A tryptophan on a β-strand, in a surface rich in threonine and other polar residues, was the landmark of the site studied here. The target was a secreted protein from Mycobacteriaceae, or possibly one domain of it, and the binder was a helical miniprotein of 67 residues. All structures were predicted, and every statement about binding was inferred from them rather than measured.

Target sequence: MCVNKFMWTGVLVGTAFSVAFTAHADPPKFPDLSADAPVNASDYTIDIPNPGRPPLPTVYFLTPDGVVCNYTSDQAQCSGNNLPAIPPAPSHPEAGITGVNWVGTTTGLKQTNESEPSRVIDGQPVKTLPPGHSITVNGITCGVDNSGITACKDPQGRGFVLSPHGSGWLPHM

Starting binder sequence: MHREELEKALKTKDKEKIKKKIEEIREVYLGKDEPPIRTITNQLLLPENISDESFERLVKELIEFLP

This is the structural model for those sequences.
């Protein structure tokens, strides 16, 4: 009687393992960017005037939660004191230090002494990358979702995740 | 003017001399609405390690944005 009920009760208590695993928030995982619908990067390209030369194409996007991101030839980066789950960079106005966070696929998280990023580049507003979409420049892909998650990864597997549940960068994730 | 100055520095093939010029250029553009110059100079100066190939490529990219 008691032994059977304990073993049967123990089996029912074993259901706790499934609740414990599914109920807990895990550290941020790198999302599957291949599930996102790709945009044409030319739609996010701002041509910077270059006197006496052809205009210089630059690629900028806003995340759905308002983070400014852009590309260089080797990296995707996002900047601002509005990076999810990352405290604003320290500022010391008496010492002329503004403090702005910067995260890049190759650099990880850094702090700069610069102004907050502009959402207008050469008089053109930065376009929002719609949730469920990705953008790729030089093999470096950034994707965004409906939950405030933005993730960027380069062809070497370096990258970062910005998430309200915790942000991180590879390979340190 | 800054373009020619950085091109001249690049010809020296002295990475520390080139970085010093890039730091001077970044100081001029701090607080200005020149985001591509800022983003490229950050990538050149903030990492502790950057390959010589990436460094040269990014310096050439920066040169294209300078007047």
């Amino acid at each position: 009687m008691c032994v059977n009920k304990f073993m049967w009760t123990g089996v029912l208590v074993g259901t706790a393992f499934s609740v414990a695993f599914t109920a807990h928030a895990d550290p941020p995982k790198f999302p599957d960017l291949s599930a996102d619908a790709p945009v044409n990067a030319s739609d996010y390209t701002i041509d910077i005037p270059n006197p006496g030369r052809p205009p210089l194409p630059t690629v900028y996007f806003l995340t759905p939660d308002g983070v400014v991101c852009n590309y260089t030839s080797d990296q995707a980066q996002c900047s601002g004191n509005n990076l999810p789950a990352i405290p604003p960079a320290p500022s010391h106005p008496e010492a002329g230090i503004t403090g702005v966070n910067w995260v890049g696929t190759t650099t990880g998280l850094k702090q700069t002494n610069e102004s907050e990023p502009s959402r207008v580049i050469d008089g053109q507003p930065v376009k929002t990358l719609p949730p469920g979409h990705s953008i790729t420049v030089n093999g470096i892909t950034c994707g965004v979702d409906n939950s405030g998650i933005t993730a960027c990864k380069d062809p070497q597997g370096r990258g970062f995740v910005l998430s309200p549940h915790g942000s991180g960068w590879l390979p340190h994730m | 003017m800054h373009r020619e100055e950085l091109e001249k520095a690049l010809k020296t093939k002295d990475k520390e001399k080139i970085k010093k010029k890039i730091e001077e250029i970044r100081e001029v553009y701090l607080g200005k609405d020149e985001p591509p110059i800022r983003t490229i100079t950050n990538q050149l100066l903030l990492p502790e390690n950057i390959s010589d190939e990436s460094f040269e490529r990014l310096v050439k990219e920066l040169i294209e944005f300078l007047p």

In the starting model, the binder's third helix lay across the target's strands, near that tryptophan, Trp102, while its fourth helix ran from the target's Ser73–Asp74 loop toward target Leu56. Each design made a single swap in the current lead, initially the starting binder, and was compared with it.

The first design made the swap Phe65→Met in the fourth helix, where the ring had rested on target Leu56 and Thr58. With this swap, the binder's engagement with the target was predicted to be impaired. The variant could not be placed on the target reliably. A flexible methionine may have covered these strand residues less well than a broad, rigid ring.

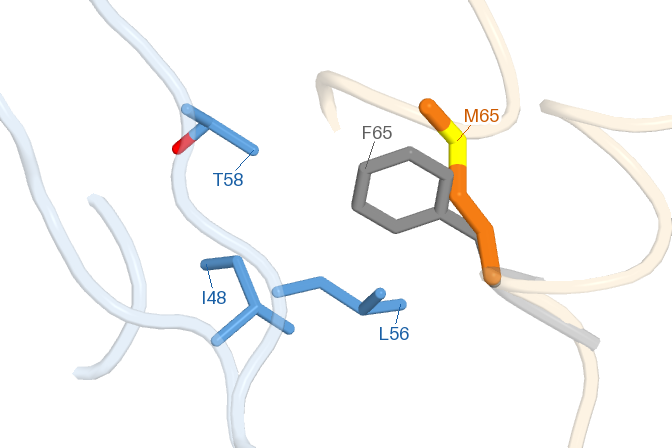
Phe65→Met is overlaid on the lead's pose near target Ile48, Leu56 and Thr58, with the old side chain gray, the new one orange and target residues blue. Here and below, any dashes link polar atoms that lie close in one sampled model; the text counts only contacts that most of the models share.

Arg38→Asn replaced a third-helix residue that lay against target Glu114 and formed a salt bridge with it. In the prediction, the swap seemed to hurt binding. No dependable bound arrangement emerged, plausibly because asparagine had neither the charge nor the reach to pair with the glutamate.

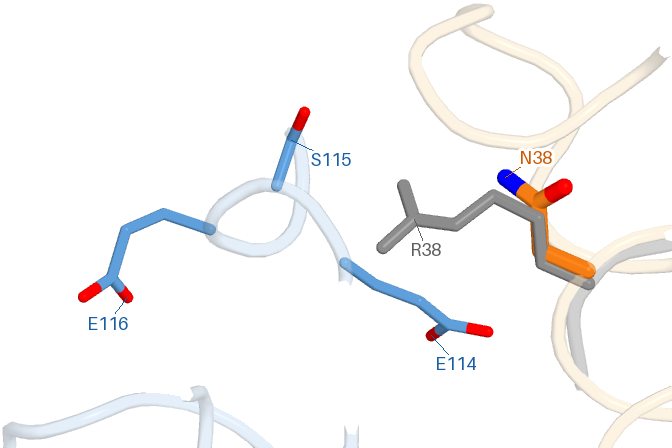
Arg38→Asn is overlaid on the lead's pose beside target Glu114, Ser115 and Glu116.

Phe65→Glu put an acid in place of the ring that covered target Leu56 and Thr58. This variant was expected to bind less avidly than the current lead. Its position on the target was uncertain. Burying a carboxylate against leucine is costly, and the methionine result suggested that the ring's size and shape mattered as well as its nonpolar character.

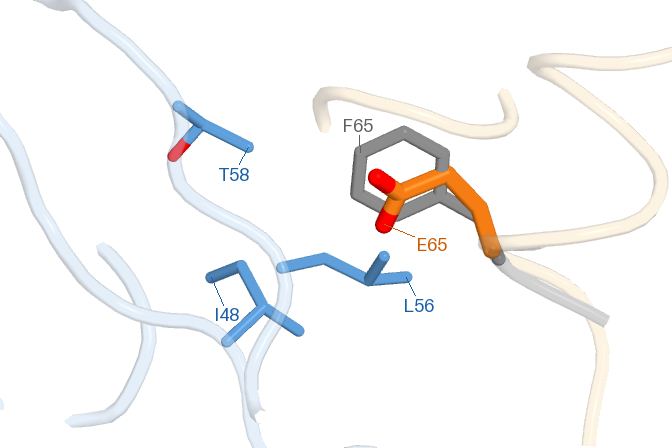
Phe65→Glu is superimposed on the lead's pose with target Ile48, Leu56 and Thr58.

In the first helix, Arg3→Met removed an arginine that touched target Arg53 despite their shared positive charge. The modelled engagement was weakened, and no well-defined complex was obtained. Relief of repulsion might have been expected to help, so the contacts did not readily explain the result. Arginines can stack, however, and this one may also have supported the binder's own helix.

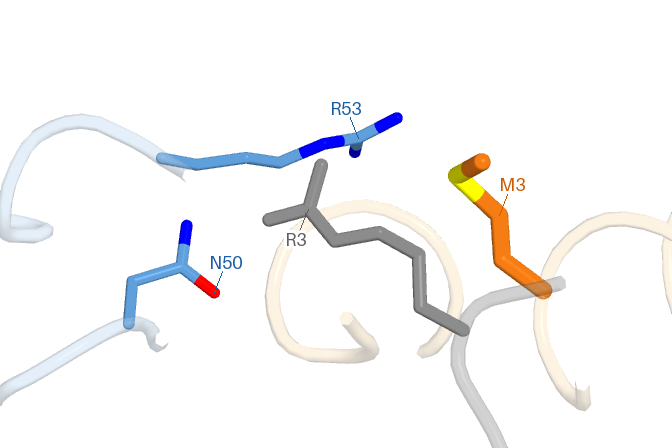
Arg3→Met is shown with target Asn50 and Arg53.

Gln43→Phe changed a third-helix residue that was hydrogen-bonded to target Thr72 and leaned on target Gln75. The swap appeared to harm predicted binding, and the model gave no trustworthy placement. Phenylalanine could not replace the amide's hydrogen bond and may have been too bulky for this polar patch.

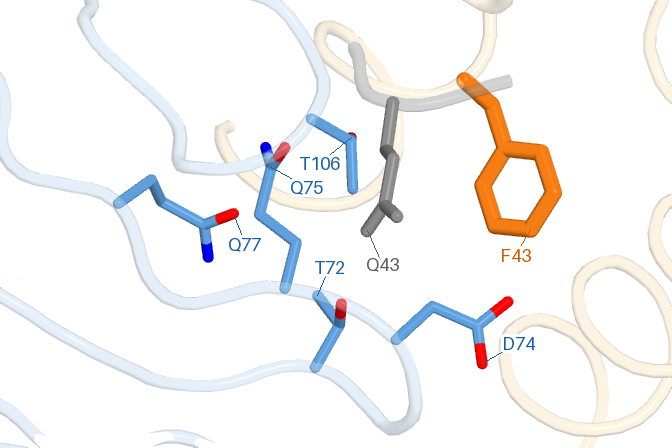
Gln43→Phe is overlaid on the lead's pose among target Thr72, Asp74, Gln75 and Gln77.

Gln43→Arg placed a longer, charged side chain at the same contact with target Thr72 and Gln75. The variant was predicted to bind less tightly than the current lead, and its bound arrangement was unresolved. Taken with phenylalanine, this suggested that the patch suited a modestly sized, neutral group able both to donate and to accept hydrogen bonds.

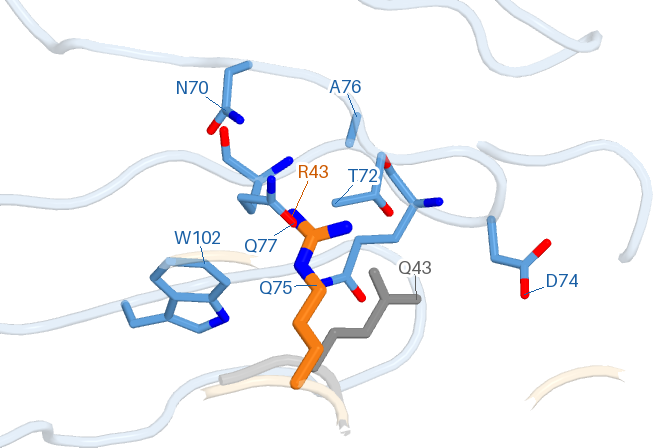
Gln43→Arg is superimposed on the lead's pose near target Thr72, Asp74, Gln75 and Trp102.

Glu64→Tyr altered a fourth-helix residue that lay against target Leu56. Once the binder took on the tyrosine, its computed engagement was impaired. No reliable complex was available to show why. The large ring may have fitted poorly where a slimmer side chain had met the leucine.

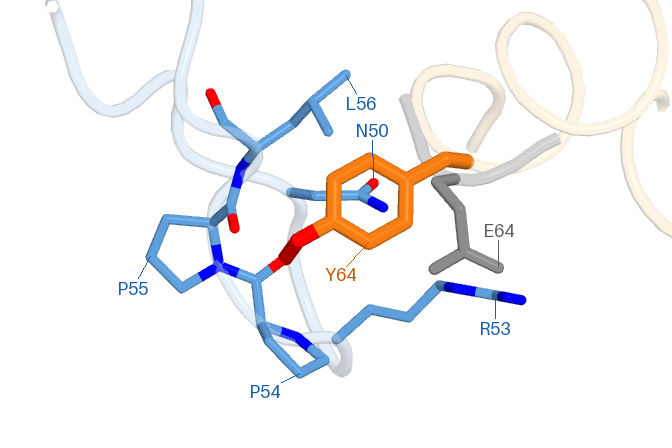
Glu64→Tyr is shown near target Arg53, Pro54, Pro55 and Leu56.

Glu61→Asp shortened a fourth-helix side chain that touched target Ser73 and was hydrogen-bonded to both its backbone and its hydroxyl. The change seemed detrimental to modelled binding and left the binder without a credible placement. Because the charge was unchanged, the likely cause was reach: a carboxylate one methylene closer to the helix may have fallen short of the serine.

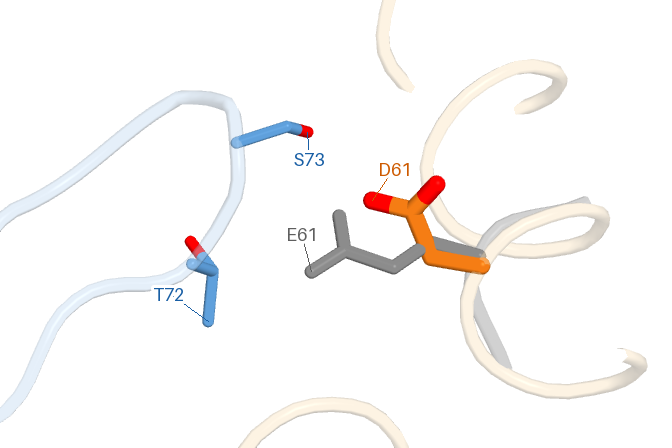
Glu61→Asp is overlaid on the lead's pose beside target Thr72 and Ser73.

Pro36→Met replaced a proline near the start of the third helix that rested on target Thr58. The variant was predicted to bind far more avidly than the current lead, and it became the new lead. Met36 kept the Thr58 contact, and binder Thr39 now settled against target Gln77. The longer, flexible, nonpolar side chain probably fitted the space over the strands better and helped seat the helix.

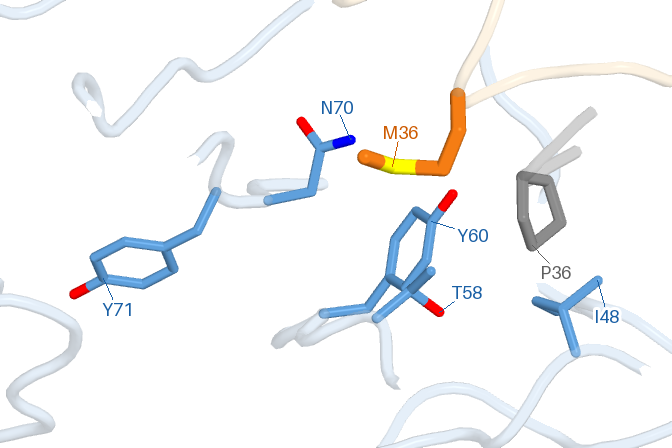
Pro36→Met is shown with target Thr58, Tyr60, Asn70 and Tyr71.

With Met36 carried forward, Arg57→Lys changed the fourth-helix residue that formed a salt bridge with target Asp74. Engagement was predicted to be preserved. Lysine kept the salt bridge and touched target Ser73, while binder Pro35 gained contact with target Tyr60 and Ile121. Either long cation apparently served the aspartate, and the current lead kept its arginine.

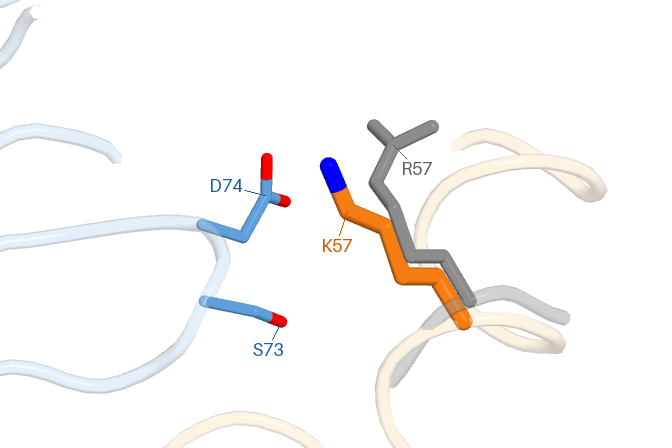
Arg57→Lys is shown beside target Ser73 and Asp74.

Ser54→Arg enlarged a fourth-helix residue that only grazed target Asp74 in the current lead. In the model, the swap seemed to hurt binding. Yet the arginine lay against Asp74, formed a salt bridge with it and was hydrogen-bonded to target Thr106. Target Thr72, meanwhile, lost its packing with binder Glu61 and met binder Thr39. Another cation may have added little at an aspartate already paired with binder Arg57, while its bulk disturbed the fit nearby.

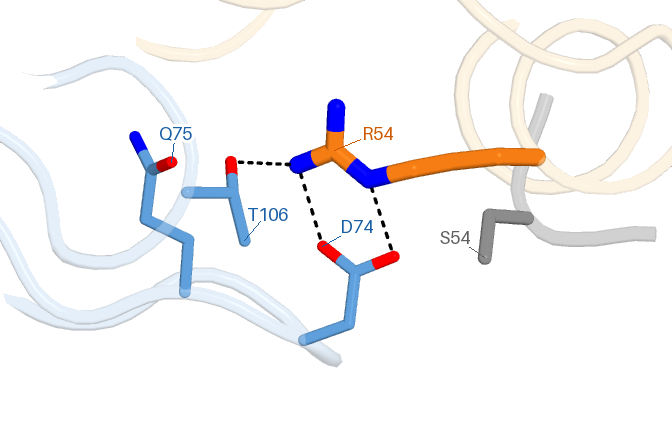
Ser54→Arg is shown with target Asp74, Gln75 and Thr106.

Met36→His exchanged the methionine lying on target Thr58 for a polar ring. This variant was expected to bind much less avidly than the current lead. Histidine still reached Thr58, and binder Pro35 gained contact with target Ile121, so the contacts alone did not account for the drop. With proline also inferior, the position seemed to prefer a pliable, nonpolar chain to a ring.

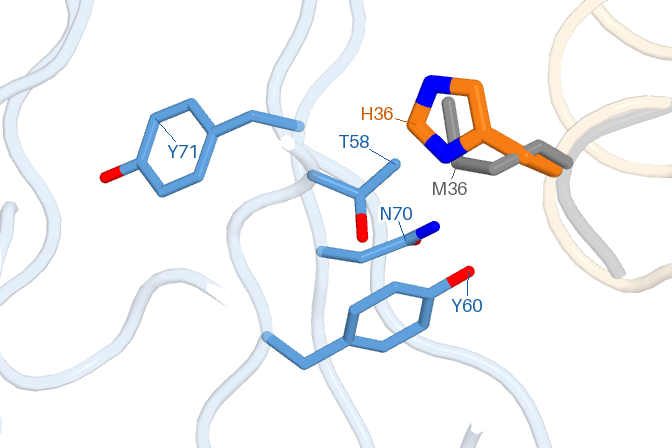
Met36→His is shown near target Thr58, Tyr60, Asn70 and Tyr71.

Thr41→Phe changed a third-helix residue that had no consistent contact with the target. With the phenylalanine in place, engagement was predicted to suffer. The ring found no regular partner on the target either, but binder Met36 gained contact with target Tyr60 and binder Leu30 parted from target Glu114. The effect was presumably indirect, perhaps through altered packing within the binder.

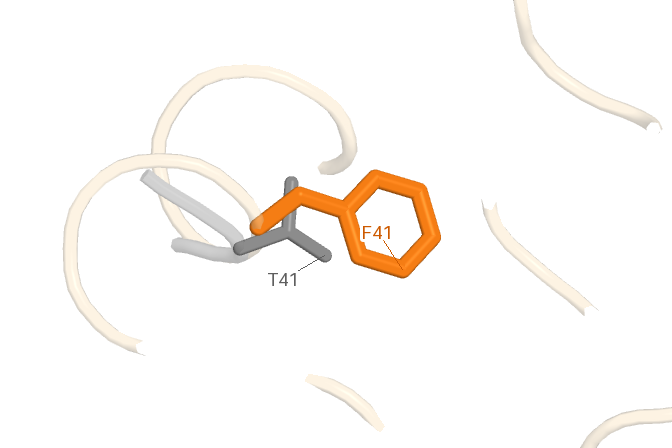
Thr41→Phe is shown with no target residue close enough to be drawn.

Glu64→Leu made the side chain beside target Leu56 nonpolar. The swap seemed not to matter for predicted binding and was not retained. Leucine maintained the Leu56 contact, and binder Arg57 added packing against target Asp74. The negative charge thus appeared dispensable. The earlier tyrosine result may have reflected bulk or shape, although that design lacked Met36.

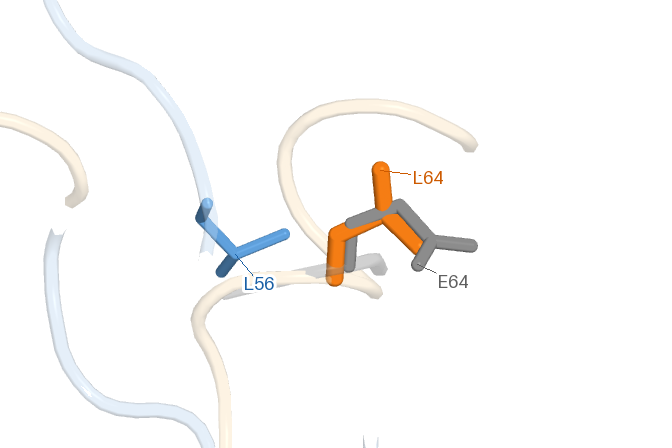
Glu64→Leu is shown beside target Leu56.

Glu61→Ala truncated the glutamate that, in the current lead, lay against target Thr72 and Ser73 and was hydrogen-bonded to the serine's backbone and side chain. The variant was computed to bind far more weakly than the current lead and could not be positioned with confidence. Together with the aspartate result, this implied that the target loop needed a hydrogen-bond acceptor held at glutamate's full length.

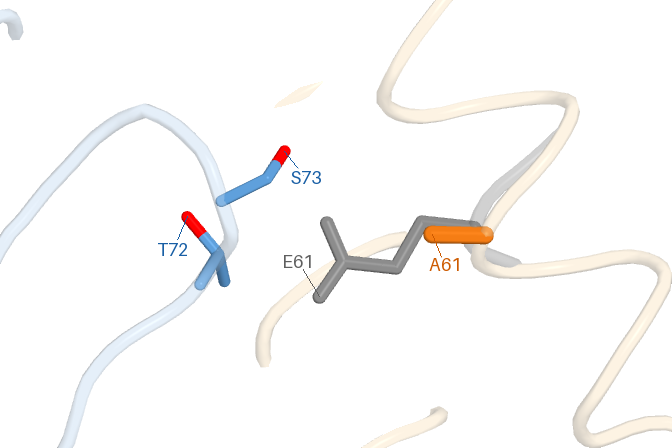
Glu61→Ala is overlaid on the lead's pose beside target Thr72 and Ser73.

Glu48→Gln neutralized a residue in the loop between the third and fourth helices that made no persistent target contact. Predicted engagement was severely impaired, and no reliable complex emerged. The current lead's contacts did not explain this. Since the two side chains are nearly the same size, the charge probably mattered, either in attracting the target or in shaping the binder's loop.

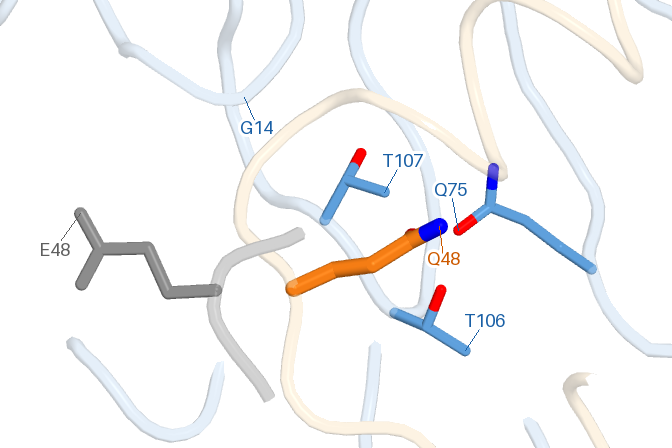
Glu48→Gln is superimposed on the lead's pose near target Gly14, Gln75, Thr106 and Thr107.

In the second helix, Arg26→Lys replaced an arginine that formed a salt bridge with target Glu114. The swap seemed to help predicted binding, and this design became the current lead. The binder shifted, and Lys26 left Glu114 to lie against target Gly14 and form a hydrogen bond with its backbone. Binder Met36 reached target Thr72, and binder Gln43 gained a hydrogen bond to target Asp74. Binder Thr39 traded its hydrogen bond with target Asn70 and its packing against target Gln77 for a hydrogen bond to Gln77, while binder Leu30 lost touch with Glu114. The benefit may have come from this overall reseating as much as from the lysine's own contact.

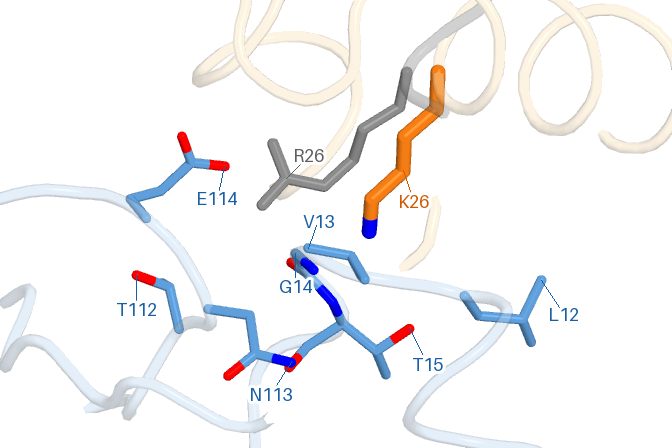
Arg26→Lys is shown with target Val13, Gly14, Thr15 and Glu114.

With Lys26 and Met36 both in place, Arg38→Lys altered the residue that still lay against target Glu114 in a salt bridge. The variant was predicted to bind far less avidly than the current lead. Lysine touched Glu114 but formed no salt bridge, and the binder moved. Its Met36 came away from target Thr72, and its Thr39 and Gln43 lost their hydrogen bonds to target Gln77 and Asp74, respectively. Positive charge alone was apparently insufficient without arginine's reach and flat guanidinium group.

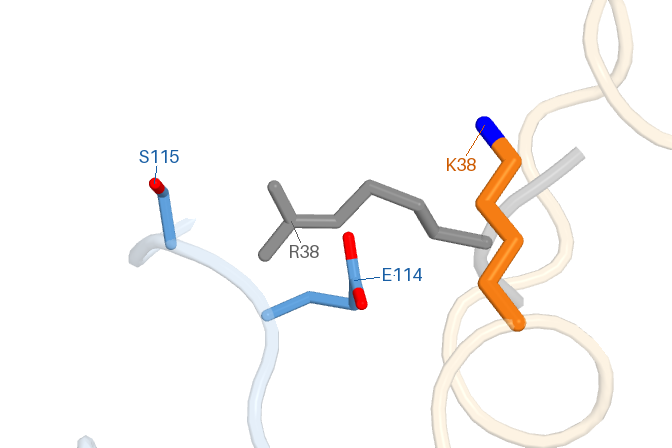
Arg38→Lys is shown beside target Glu114 and Ser115.

Arg38→Gln substituted a neutral amide for the same partner of target Glu114. With this swap, the binder's engagement was expected to be greatly impaired. Glutamine made no lasting contact with the target, the binder shifted, and its Met36 again lost target Thr72. Asparagine, lysine and glutamine had all fallen short, suggesting that the arginine–glutamate pair helped hold the third helix in register.

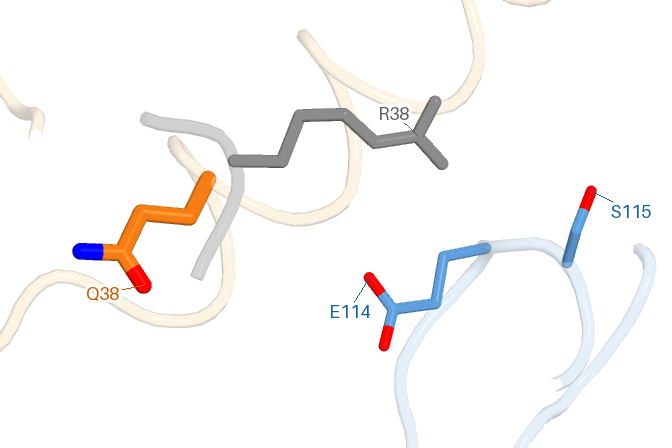
Arg38→Gln is shown beside target Glu114 and Ser115.

The best design overall carried Pro36→Met and Arg26→Lys. It was predicted to bind far better than the starting binder, and its interface was modelled with confidence.

Final binder sequence: MHREELEKALKTKDKEKIKKKIEEIKEVYLGKDEPMIRTITNQLLLPENISDESFERLVKELIEFLP

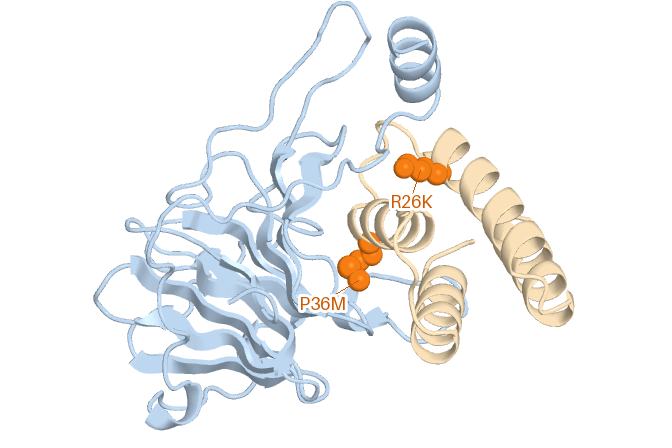
The whole final complex is shown with the target pale blue, the binder pale orange and the side chains changed by Pro36→Met and Arg26→Lys as orange spheres.

Overall, the predictions favored polar anchors of precise length and charge. These were arginine at binder position 38 for target Glu114, glutamate at 61 for target Ser73, and glutamine at 43, which in the final model was hydrogen-bonded to target Asp74 amid target Gln75, Trp102 and Thr107. Glutamate was also preferred at 48. In the final model it formed a salt bridge with target Lys110 and a hydrogen bond with target Ser18, a possible reason for its sensitivity. Lysine was favored over arginine at 26, where it reached the target backbone, whereas either served at 57 opposite target Asp74.

Over the target's strands, the models favored a flexible, nonpolar methionine at binder position 36, against target Thr58 and Thr72, and phenylalanine at 65, against target Leu56 and Thr58. Position 64 accepted glutamate or leucine. Binder Asn42 and Leu46 also lay against target Trp102, but they were not varied, so their preferences remained unknown.

The predictions argued against shortening or neutralizing the charged anchors, against the aromatic side chains tried at binder positions 36, 41, 43 and 64, against arginine at 43 or 54, and against methionine in place of Arg3. An added salt bridge did not guarantee better predicted binding, and the same arginine-to-lysine swap helped, made no difference or hurt according to its position. What the models favored was a side chain whose reach and shape, as well as its charge, matched its partner on the target.